# Editing a nanobody against a Halieaceae thioesterase family protein

The starting design was a 112-residue nanobody (VHH) that lay along a helix of its target, a thioesterase family protein from Halieaceae.

Target sequence: MVISPRFYETDAQGHISNVSIVGWFEAARTSLLTRVLADDVSSQVQWMLANVNIDYLAETYFGSDVTIVLDKVTVGNTSLIMDCVMTQEGRECVRGRAVLVNIDPNSRKKQPVSDELRRKIQGLLPEA

Starting nanobody: EVQLVESGGGLVQAGGSLRLSCVASGITISRRVLAWYRQPPGNERDWVATILRDVTTYADSVKGRFTVSRDNAKNTLYLQMNSLEPEDTATYYCWDDKSKIWGQGTLVTVSS

In silico complex, binder last:
């Protein structure tokens, strides 16, 4: 996912704000998960964010695009861990890890990740 | 009750442009994750684009040709399709992530 930072997403020194970065990781995760649901009975999954960790490894600047890619995915029984990496000008700047819980939108209870959904989520990574 | 109604489909020549609309009711689109999908004749439904707040993402096959936008005053999501190709022929659906509701679809046919 490629993002062109906007001026209002920067601090007074022209560095991209931490709030914007968190939002971009959310957008990256959301975009990836919407792909998985395209032809499925898609239907019956609600992902709830349980935890986010953001490691700021280098500063990010206005004026160059950033790229967010999925680096690793771990699928548990009722949960999903997505590790994404943001780069700018070929330099790794930020790592984001998110823990998402699979919720049945009708009962509002945790539900197991089905074998089909597990395979589709694991297919989001480039060939391993 | 969440409803999504697509419109703006039709027949267009290759290289042409169309703008699709998805009018929403029962939700306020400005805070929603919304997406466009398409189903080519005889094929499965494919992801086209997703919008969350000001961030848009696109399938590689449409990147640079298609643009998603929303008009909060009209509670409407748009898909601007430029440089259309026969491979873009499909029924186009909009989708709301939170409610899991699809629209009824609008047919786009691109002739050579």
């Amino acid at each position: 996912m490629v993002i062109s930072p906007r001026f209002y997403e920067t601090d007074a020194q022209g560095h991209i704000s931490n709030v914007s970065i968190v939002g971009w990781f959310e957008a990256a995760r959301t975009s990836l998960l919407t792909r998985v649901l395209a032809d499925d009975v898609s239907s019956q999954v609600q992902w709830m964010l349980a935890n986010v960790n953001i490691d700021y490894l280098a500063e990010t600047y206005f004026g160059s695009d950033v790229t967010i890619v999925l680096d690793k995915v771990t699928v548990g029984n009722t949960s999903l861990i997505m590790d994404c990496v943001m780069t700018q000008e070929g330099r790794e700047c930020v790592r984001g890890r998110a823990v998402l819980v699979n919720i049945d939108p009708n009962s509002r209870k945790k539900q197991p990740v089905s074998d089909e959904l597990r395979r589709k989520i694991q297919g989001l990574l480039p060939e391993a | 009750e969440v409803q999504l109604v697509e419109s703006g489909g039709g027949l267009v020549q290759a290289g042409g442009s169309l703008r699709l609309s998805c009018v929403a009711s029962g939700i306020t689109i400005s805070r929603r994750v919304l997406a466009w999908y398409r189903q080519p004749p005889g094929n499965e439904r494919d992801w086209v684009a997703t919008i969350l707040r000001d961030v848009t993402t696109y399938a590689d096959s449409v990147k640079g040709r298609f643009t998603v936008s929303r008009d909060n005053a009209k509670n409407t999501l748009y898909l601007q399709m430029n440089s259309l190709e026969p491979e873009d022929t499909a029924t186009y659906y909009c989708w709301d992530d939170k409610s899991k509701i699809w629209g009824q679809g609008t047919l786009v046919t691109v002739s050579s």

Numbering is sequential along each chain and follows no antibody scheme. The binder's CDR2 loop covered the target helix from Gly23 to Thr34 and reached Met1 and Tyr8, while CDR1 touched Thr30. Binder framework residues Tyr37 and Trp47 met the helix's end, and CDR3 contacted the target loop beyond it.

All structures were modeled, so every binding effect is a prediction rather than a measurement. Each design was made from, and compared with, the best so far, called the baseline. Edits always refer to binder residues.

## Design 1

This design had proline in place of Leu52, which rested on target Glu26 and Ala27, and asparagine in place of Thr57, which touched target Met1 and hydrogen-bonded to Ser31. The interface was predicted to bind worse. No reliable pose emerged, and either CDR2 edit could have been responsible.

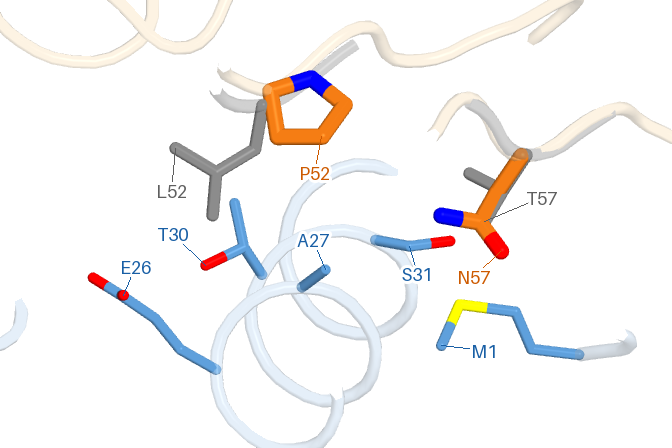
Pro52 and Asn57 overlaid on the baseline pose near target Met1, Glu26, Ala27 and Ser31, with old side chains gray, new ones orange and target residues blue. The close-ups each come from a single predicted structure, whose polar contacts are dashed; some don't hold up in repeat predictions, and the text doesn't count them.

## Design 2

Serine in place of Leu52 shortened the side chain lying against target Glu26 and Ala27. Predicted affinity stayed about where it was, and leucine was retained. Serine touched only Ala27, and binder Arg53 lost its hydrogen bond to target Gly23. Leucine's bulk was apparently dispensable.

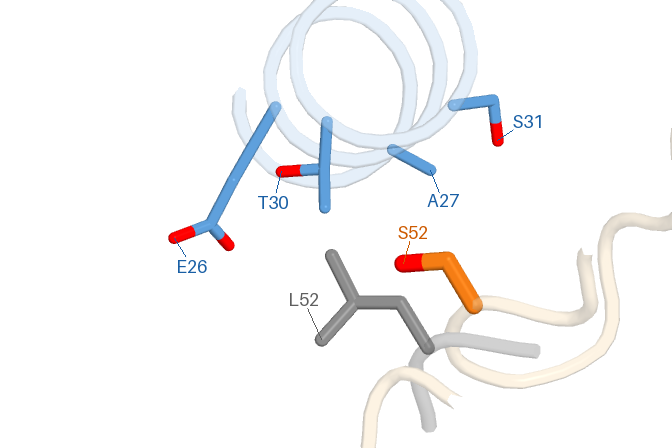
Serine in place of Leu52, beside target Glu26 and Ala27.

## Design 3

Threonine in place of Asp97 altered a CDR3 residue that only grazed target Thr34. With this edit, predicted binding fell. The binder could not be placed with confidence, and so slight an original contact does not explain why.

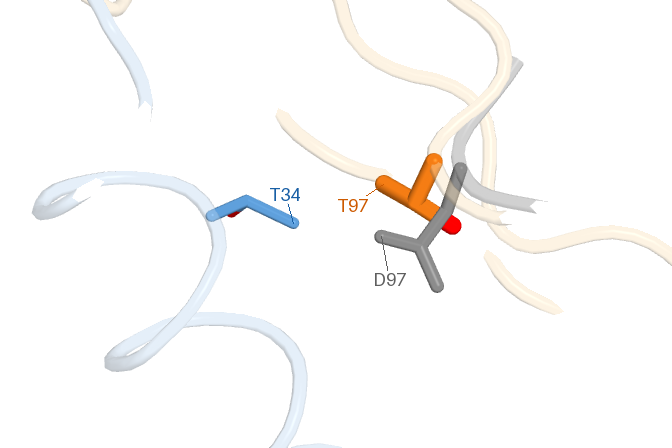
Threonine in place of Asp97, overlaid on the baseline pose near target Thr34.

## Design 4

Tryptophan in place of Thr57, the partner of target Met1 and Ser31, accompanied leucine in place of Lys98, a CDR3 residue with no lasting target contact. The variant was a weaker predicted binder than the baseline. Its pose was uncertain; tryptophan may have crowded the helix, but the edits were not separated.

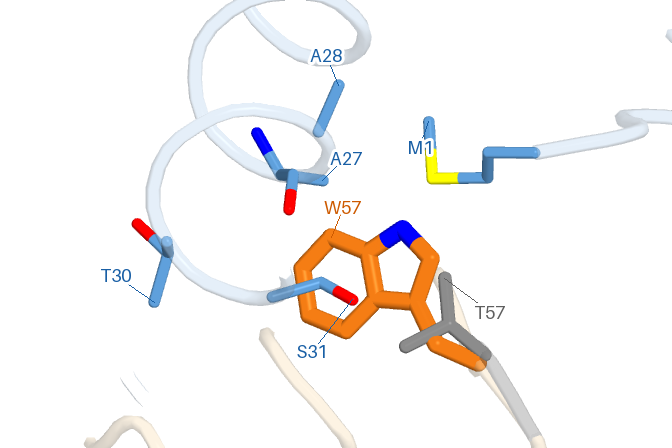
Tryptophan in place of Thr57, overlaid on the baseline pose near target Met1 and Ser31.

## Design 5

Proline in place of Thr57 probed that contact with target Met1 and Ser31 on its own. The swap left a weaker predicted binder, with no dependable pose. Proline lacks threonine's hydroxyl and constrains the backbone, either of which could have mattered.

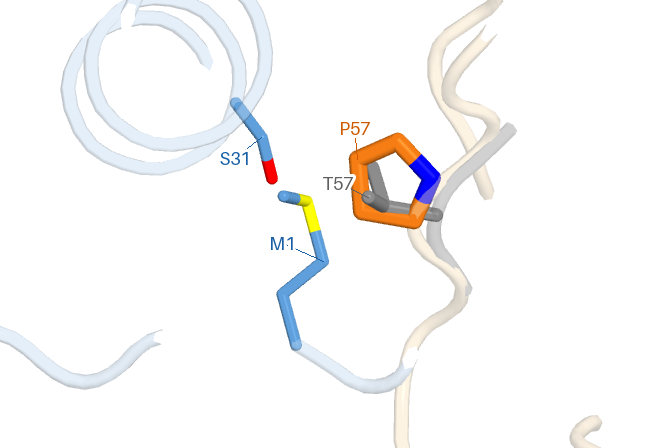
Proline in place of Thr57, overlaid on the baseline pose near target Met1 and Ser31.

## Design 6

Glutamate in place of Asp54, which hydrogen-bonded to target Tyr8, was paired with alanine in place of Thr57, beside target Met1 and Ser31. Introducing both gave looser predicted binding and an unresolved pose. Lengthening the acid or removing the hydroxyl could each have disturbed a hydrogen bond.

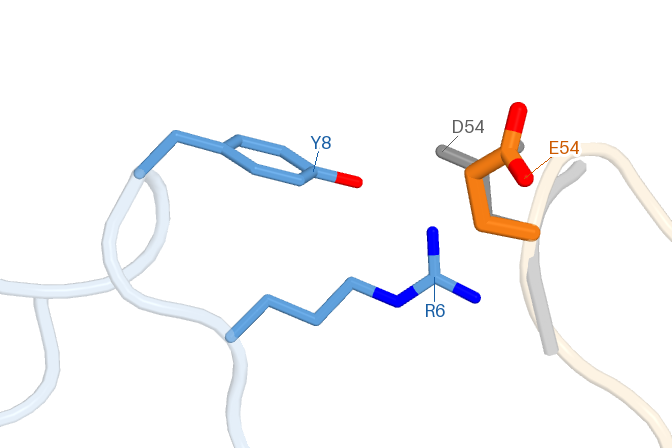
Glutamate in place of Asp54, overlaid on the baseline pose near target Arg6 and Tyr8.

## Design 7

Histidine in place of Thr50 changed a CDR2 residue that sat against target Ser31 and hydrogen-bonded to Thr34. The interface was computed to bind worse, and no convincing complex formed. A ring may be too large this close to the helix.

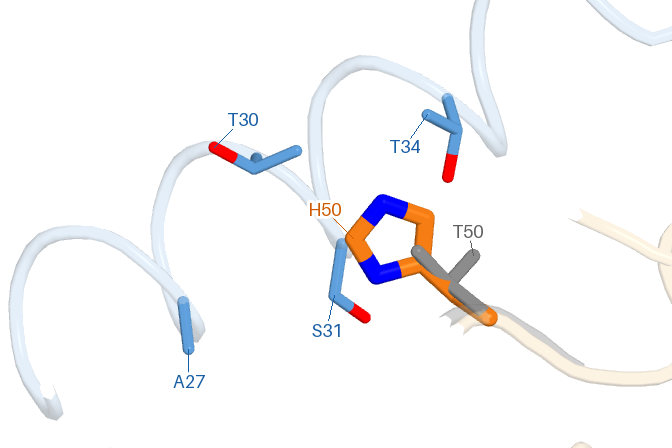
Histidine in place of Thr50, overlaid on the baseline pose near target Ser31 and Thr34.

## Design 8

Asparagine in place of Asp54 neutralized the partner of target Tyr8 with little change in shape. Predicted affinity fell, and the pose became doubtful. With target Arg6 nearby, the negative charge may have been useful.

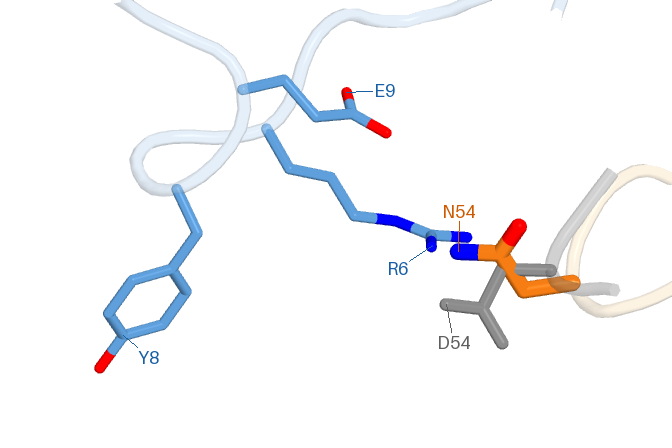
Asparagine in place of Asp54, near target Arg6, Tyr8 and Glu9.

## Design 9

Histidine in place of Arg53 replaced a CDR2 residue that formed a salt bridge with target Glu26 and a hydrogen bond to the Gly23 backbone. Modeled binding fell, with no trustworthy placement. Shorter and mostly uncharged, histidine probably could not sustain those interactions.

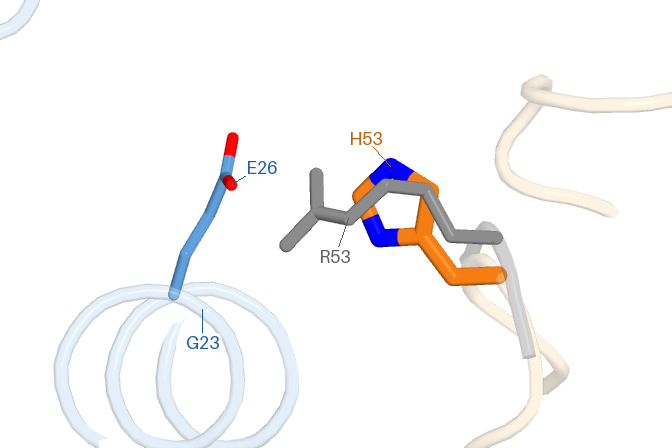
Histidine in place of Arg53, near target Gly23 and Glu26.

## Design 10

Glutamine in place of Leu52 put an amide where leucine met target Glu26 and Ala27. This variant was a weaker predicted binder than the baseline, and its position was unsettled. Since serine was tolerated, length combined with polarity was a likelier problem than polarity alone.

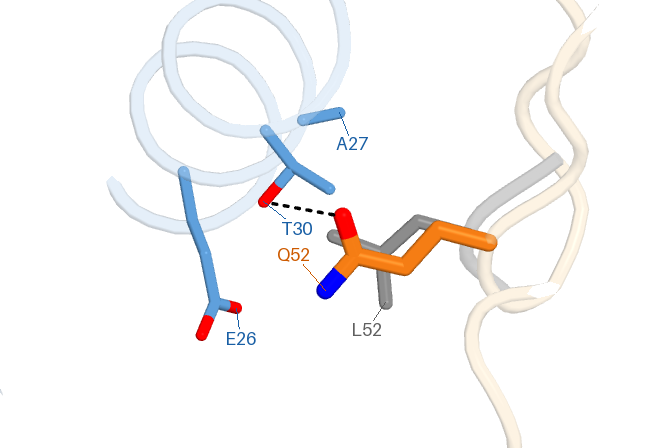
Glutamine in place of Leu52, near target Glu26, Ala27 and Thr30.

## Design 11

This design had glutamate in place of Asp97, at the fringe of target Thr34, and phenylalanine in place of Lys100, which hydrogen-bonded to the target Val45 backbone. The swaps left a weaker predicted binder without a reliable pose. Phenylalanine's side chain cannot donate that bond, though either CDR3 edit might account for the loss.

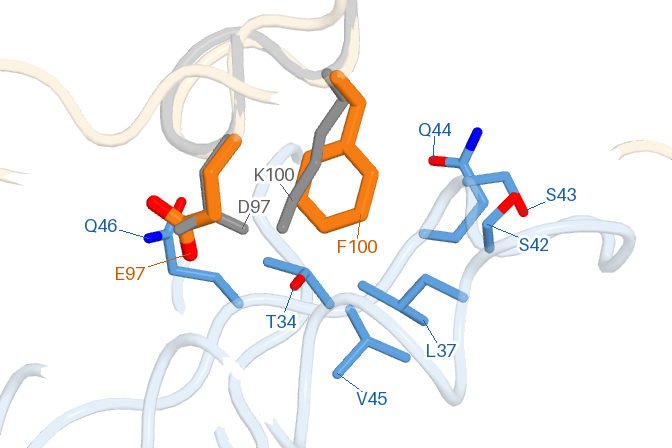
Glu97 and Phe100 overlaid on the baseline pose near target Thr34, Gln44 and Val45.

## Design 12

Valine in place of Leu52 offered a shorter, branched side chain to target Glu26 and Ala27. Introducing it gave tighter predicted binding, and this design became the baseline. Valine kept Ala27 and exchanged Glu26 for Thr30, while binder Thr50 gained packing against target Thr34. A compact nonpolar group probably let CDR2 sit more snugly on the helix.

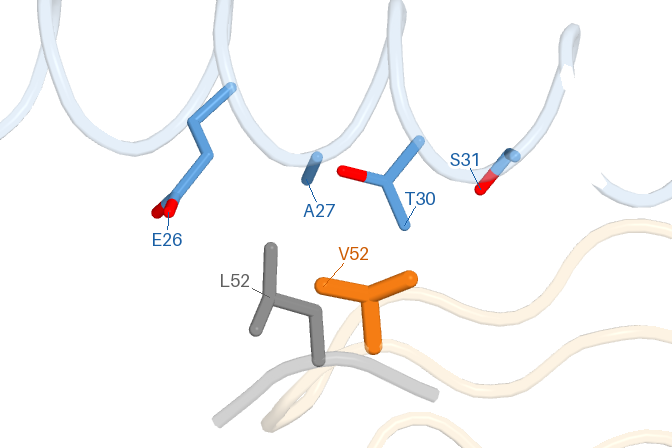
Valine in place of Leu52, near target Glu26, Ala27 and Thr30.

## Design 13

Leucine in place of Val33, the CDR1 contact with target Thr30, came with leucine in place of Val52, which touched target Ala27 and Thr30. The interface was predicted to bind far worse, and the pose was indeterminate. Enlarging both residues may have overfilled the space around Thr30.

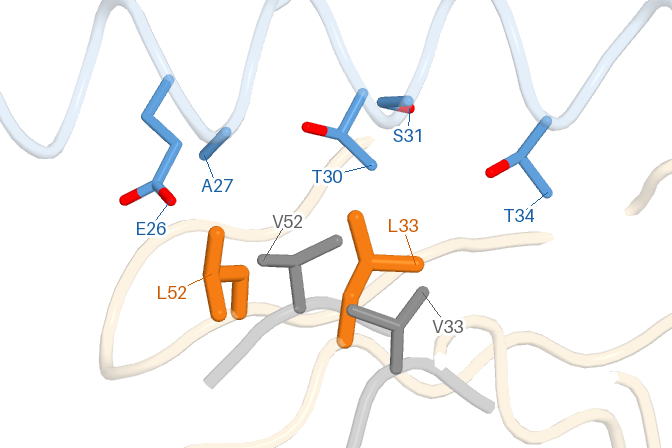
Leucines in place of Val33 and Val52, near target Ala27 and Thr30.

## Design 14

Tyrosine in place of Val55 enlarged a CDR2 residue that lay against target Met1 and Ala27. Predicted affinity rose, and the edit joined Val52 in the baseline. Tyrosine packed against target Ile3 and Trp24 and hydrogen-bonded to Glu9 and Trp24. Its ring and hydroxyl apparently suited a partly nonpolar, partly polar patch beyond valine's reach.

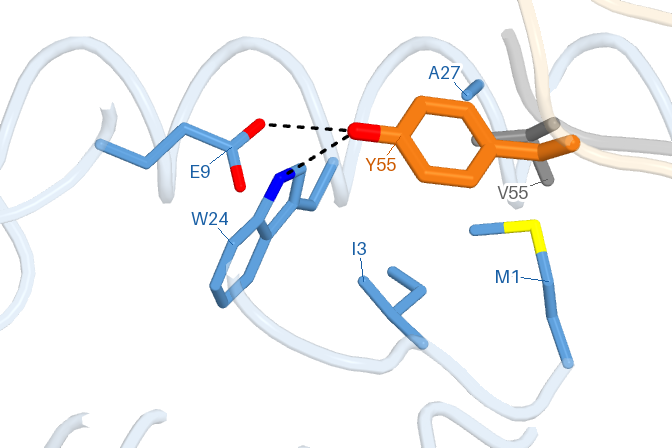
Tyrosine in place of Val55, near target Ile3, Glu9 and Trp24.

## Design 15

Arginine in place of Trp95 changed a CDR3 residue that then rested on target Leu37 and Ser43. Predicted binding fell sharply, and no credible pose remained. A flexible, charged side chain was probably a poor substitute for a broad ring against leucine.

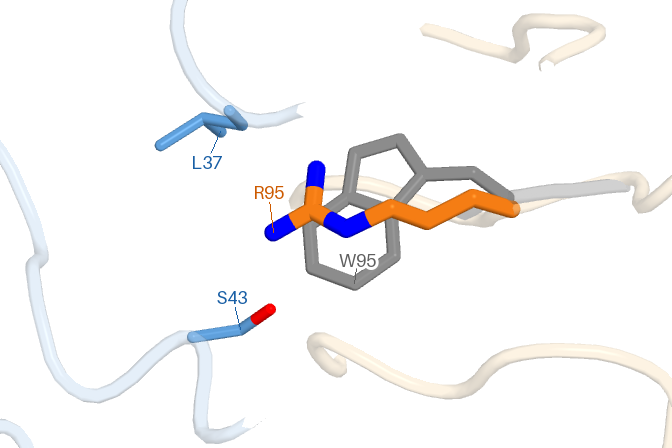
Arginine in place of Trp95, overlaid on the baseline pose near target Leu37 and Ser43.

## Design 16

Serine in place of Val33, against target Thr30, was combined with histidine in place of Thr57, then touching target Met1. The variant was a far weaker predicted binder than the baseline and could not be reliably positioned. Reduced packing at 33 and crowding at 57 were both plausible causes.

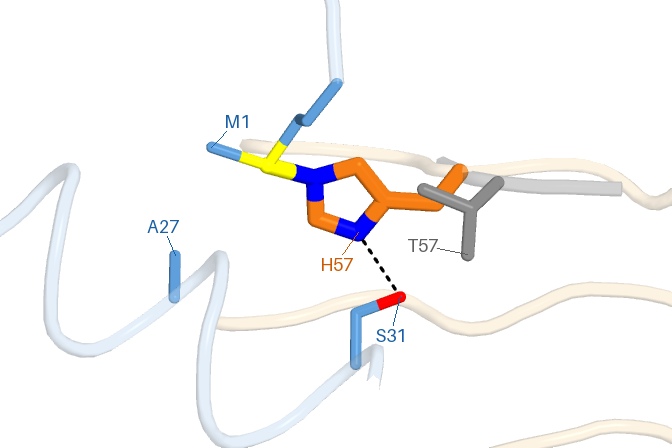
Histidine in place of Thr57, near target Met1, Ala27 and Ser31.

## Design 17

Leucine in place of Val52, which contacted target Ala27 and Thr30, restored the original residue alongside Tyr55. The swap left a far weaker predicted binder. Leucine again touched target Glu26 and Ala27 but not Thr30, and binder Trp95 gained contact with target Thr34. This supported valine's closer fit, although the contacts did not explain so large a loss.

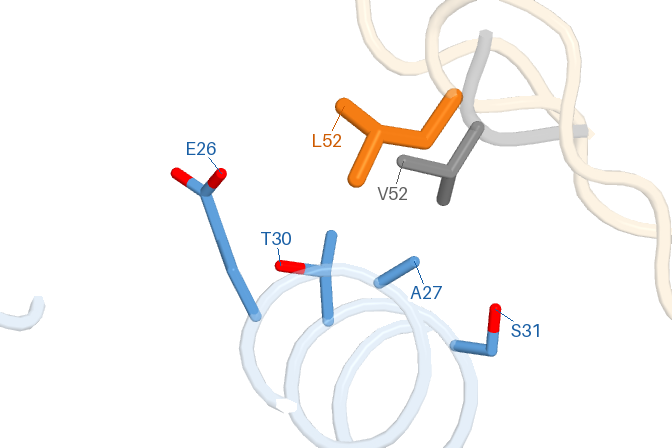
Leucine in place of Val52, near target Glu26, Ala27 and Thr30.

## Design 18

This design had threonine in place of Val33, on target Thr30, and glutamine in place of Lys100, which touched target Ser43 and hydrogen-bonded to the Val45 backbone. Introducing both gave tighter predicted binding, and both were carried forward.

Threonine, similar to valine in shape, kept the Thr30 contact. Glutamine preserved the Val45 bond and packed against Gln44 instead of Ser43. Binder Trp102 gained contact with target Leu37, while binder Tyr37 and Thr50 lost their packing on target Ala38 and Ser31, respectively. The interface may have settled differently, but neither edit could be credited alone.

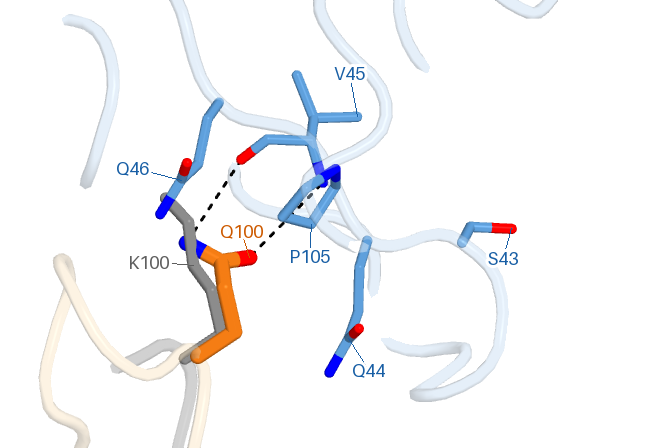
Glutamine in place of Lys100, near target Ser43, Gln44 and Val45.

## Design 19

Lysine in place of Tyr55 replaced a residue that lay against target Ile3, Trp24 and Ala27 and hydrogen-bonded to Glu9 and Trp24. The interface was predicted to bind far worse, with no well-supported pose, so tyrosine stayed. Any attraction between lysine and Glu9 apparently could not make up for the ring and its hydroxyl.

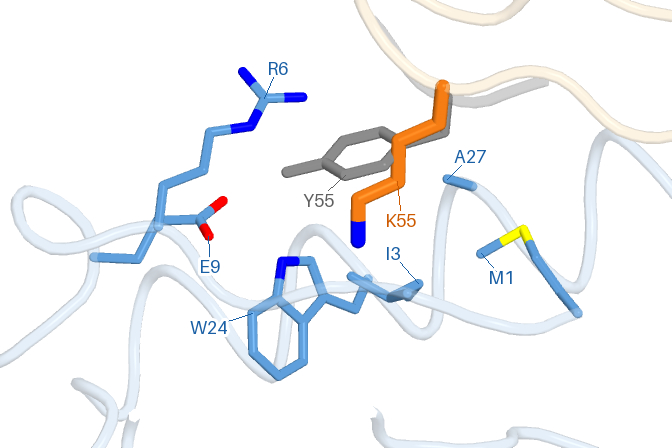
Lysine in place of Tyr55, overlaid on the baseline pose near target Ile3, Glu9 and Trp24.

## The final design and what the predictions favor

Design 18 was the best overall, carrying Thr33, Val52, Tyr55 and Gln100. Its interface was modeled with confidence, and it was predicted to bind far better than the starting design.

Final nanobody: EVQLVESGGGLVQAGGSLRLSCVASGITISRRTLAWYRQPPGNERDWVATIVRDYTTYADSVKGRFTVSRDNAKNTLYLQMNSLEPEDTATYYCWDDKSQIWGQGTLVTVSS

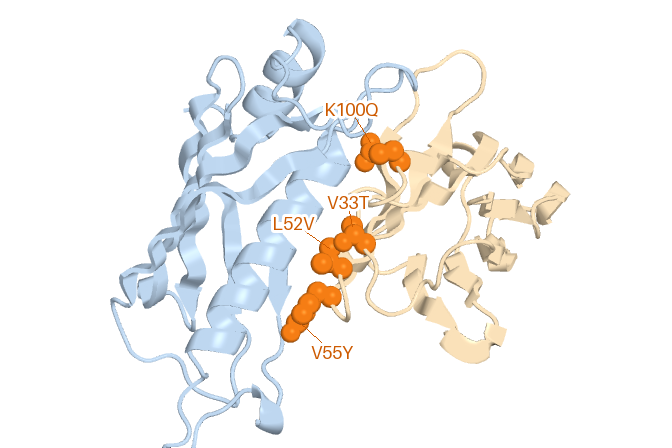
The final complex, with the target pale blue, the binder pale orange and side chains differing from the start as orange spheres.

Against the target helix, the predictions favored compact, branched binder side chains: valine at 52 over Ala27 and Thr30, threonine or valine at 33 over Thr30, and threonine at 50 beside Thr34. Every design replacing Thr57, beside target Met1 and Ser31, fared worse, although only proline was tested alone.

Large rings were favored on either flank, with binder Tyr55 against target Ile3, Glu9 and Trp24, and binder Trp95 against target Leu37. Charge pairing was favored for binder Arg53 with target Glu26, and for binder Asp54, which formed a salt bridge with target Arg6 in the final model. A hydrogen-bond donor at binder position 100 appeared to suit the target Val45 backbone.

The binder's framework also contributed, through Tyr37 on target Thr34 and Leu37, Trp47 on Arg35, and Trp102 on Leu37 and Val41. These positions were never edited, nor was binder Glu44, which lay close to the like-charged target Asp39.

The predictions argued against longer or bulkier side chains at binder positions 50 and 52, proline at 57, and threonine at 97. They also favored keeping the charges at 53 and 54, and avoiding basic residues in place of the rings at 55 and 95.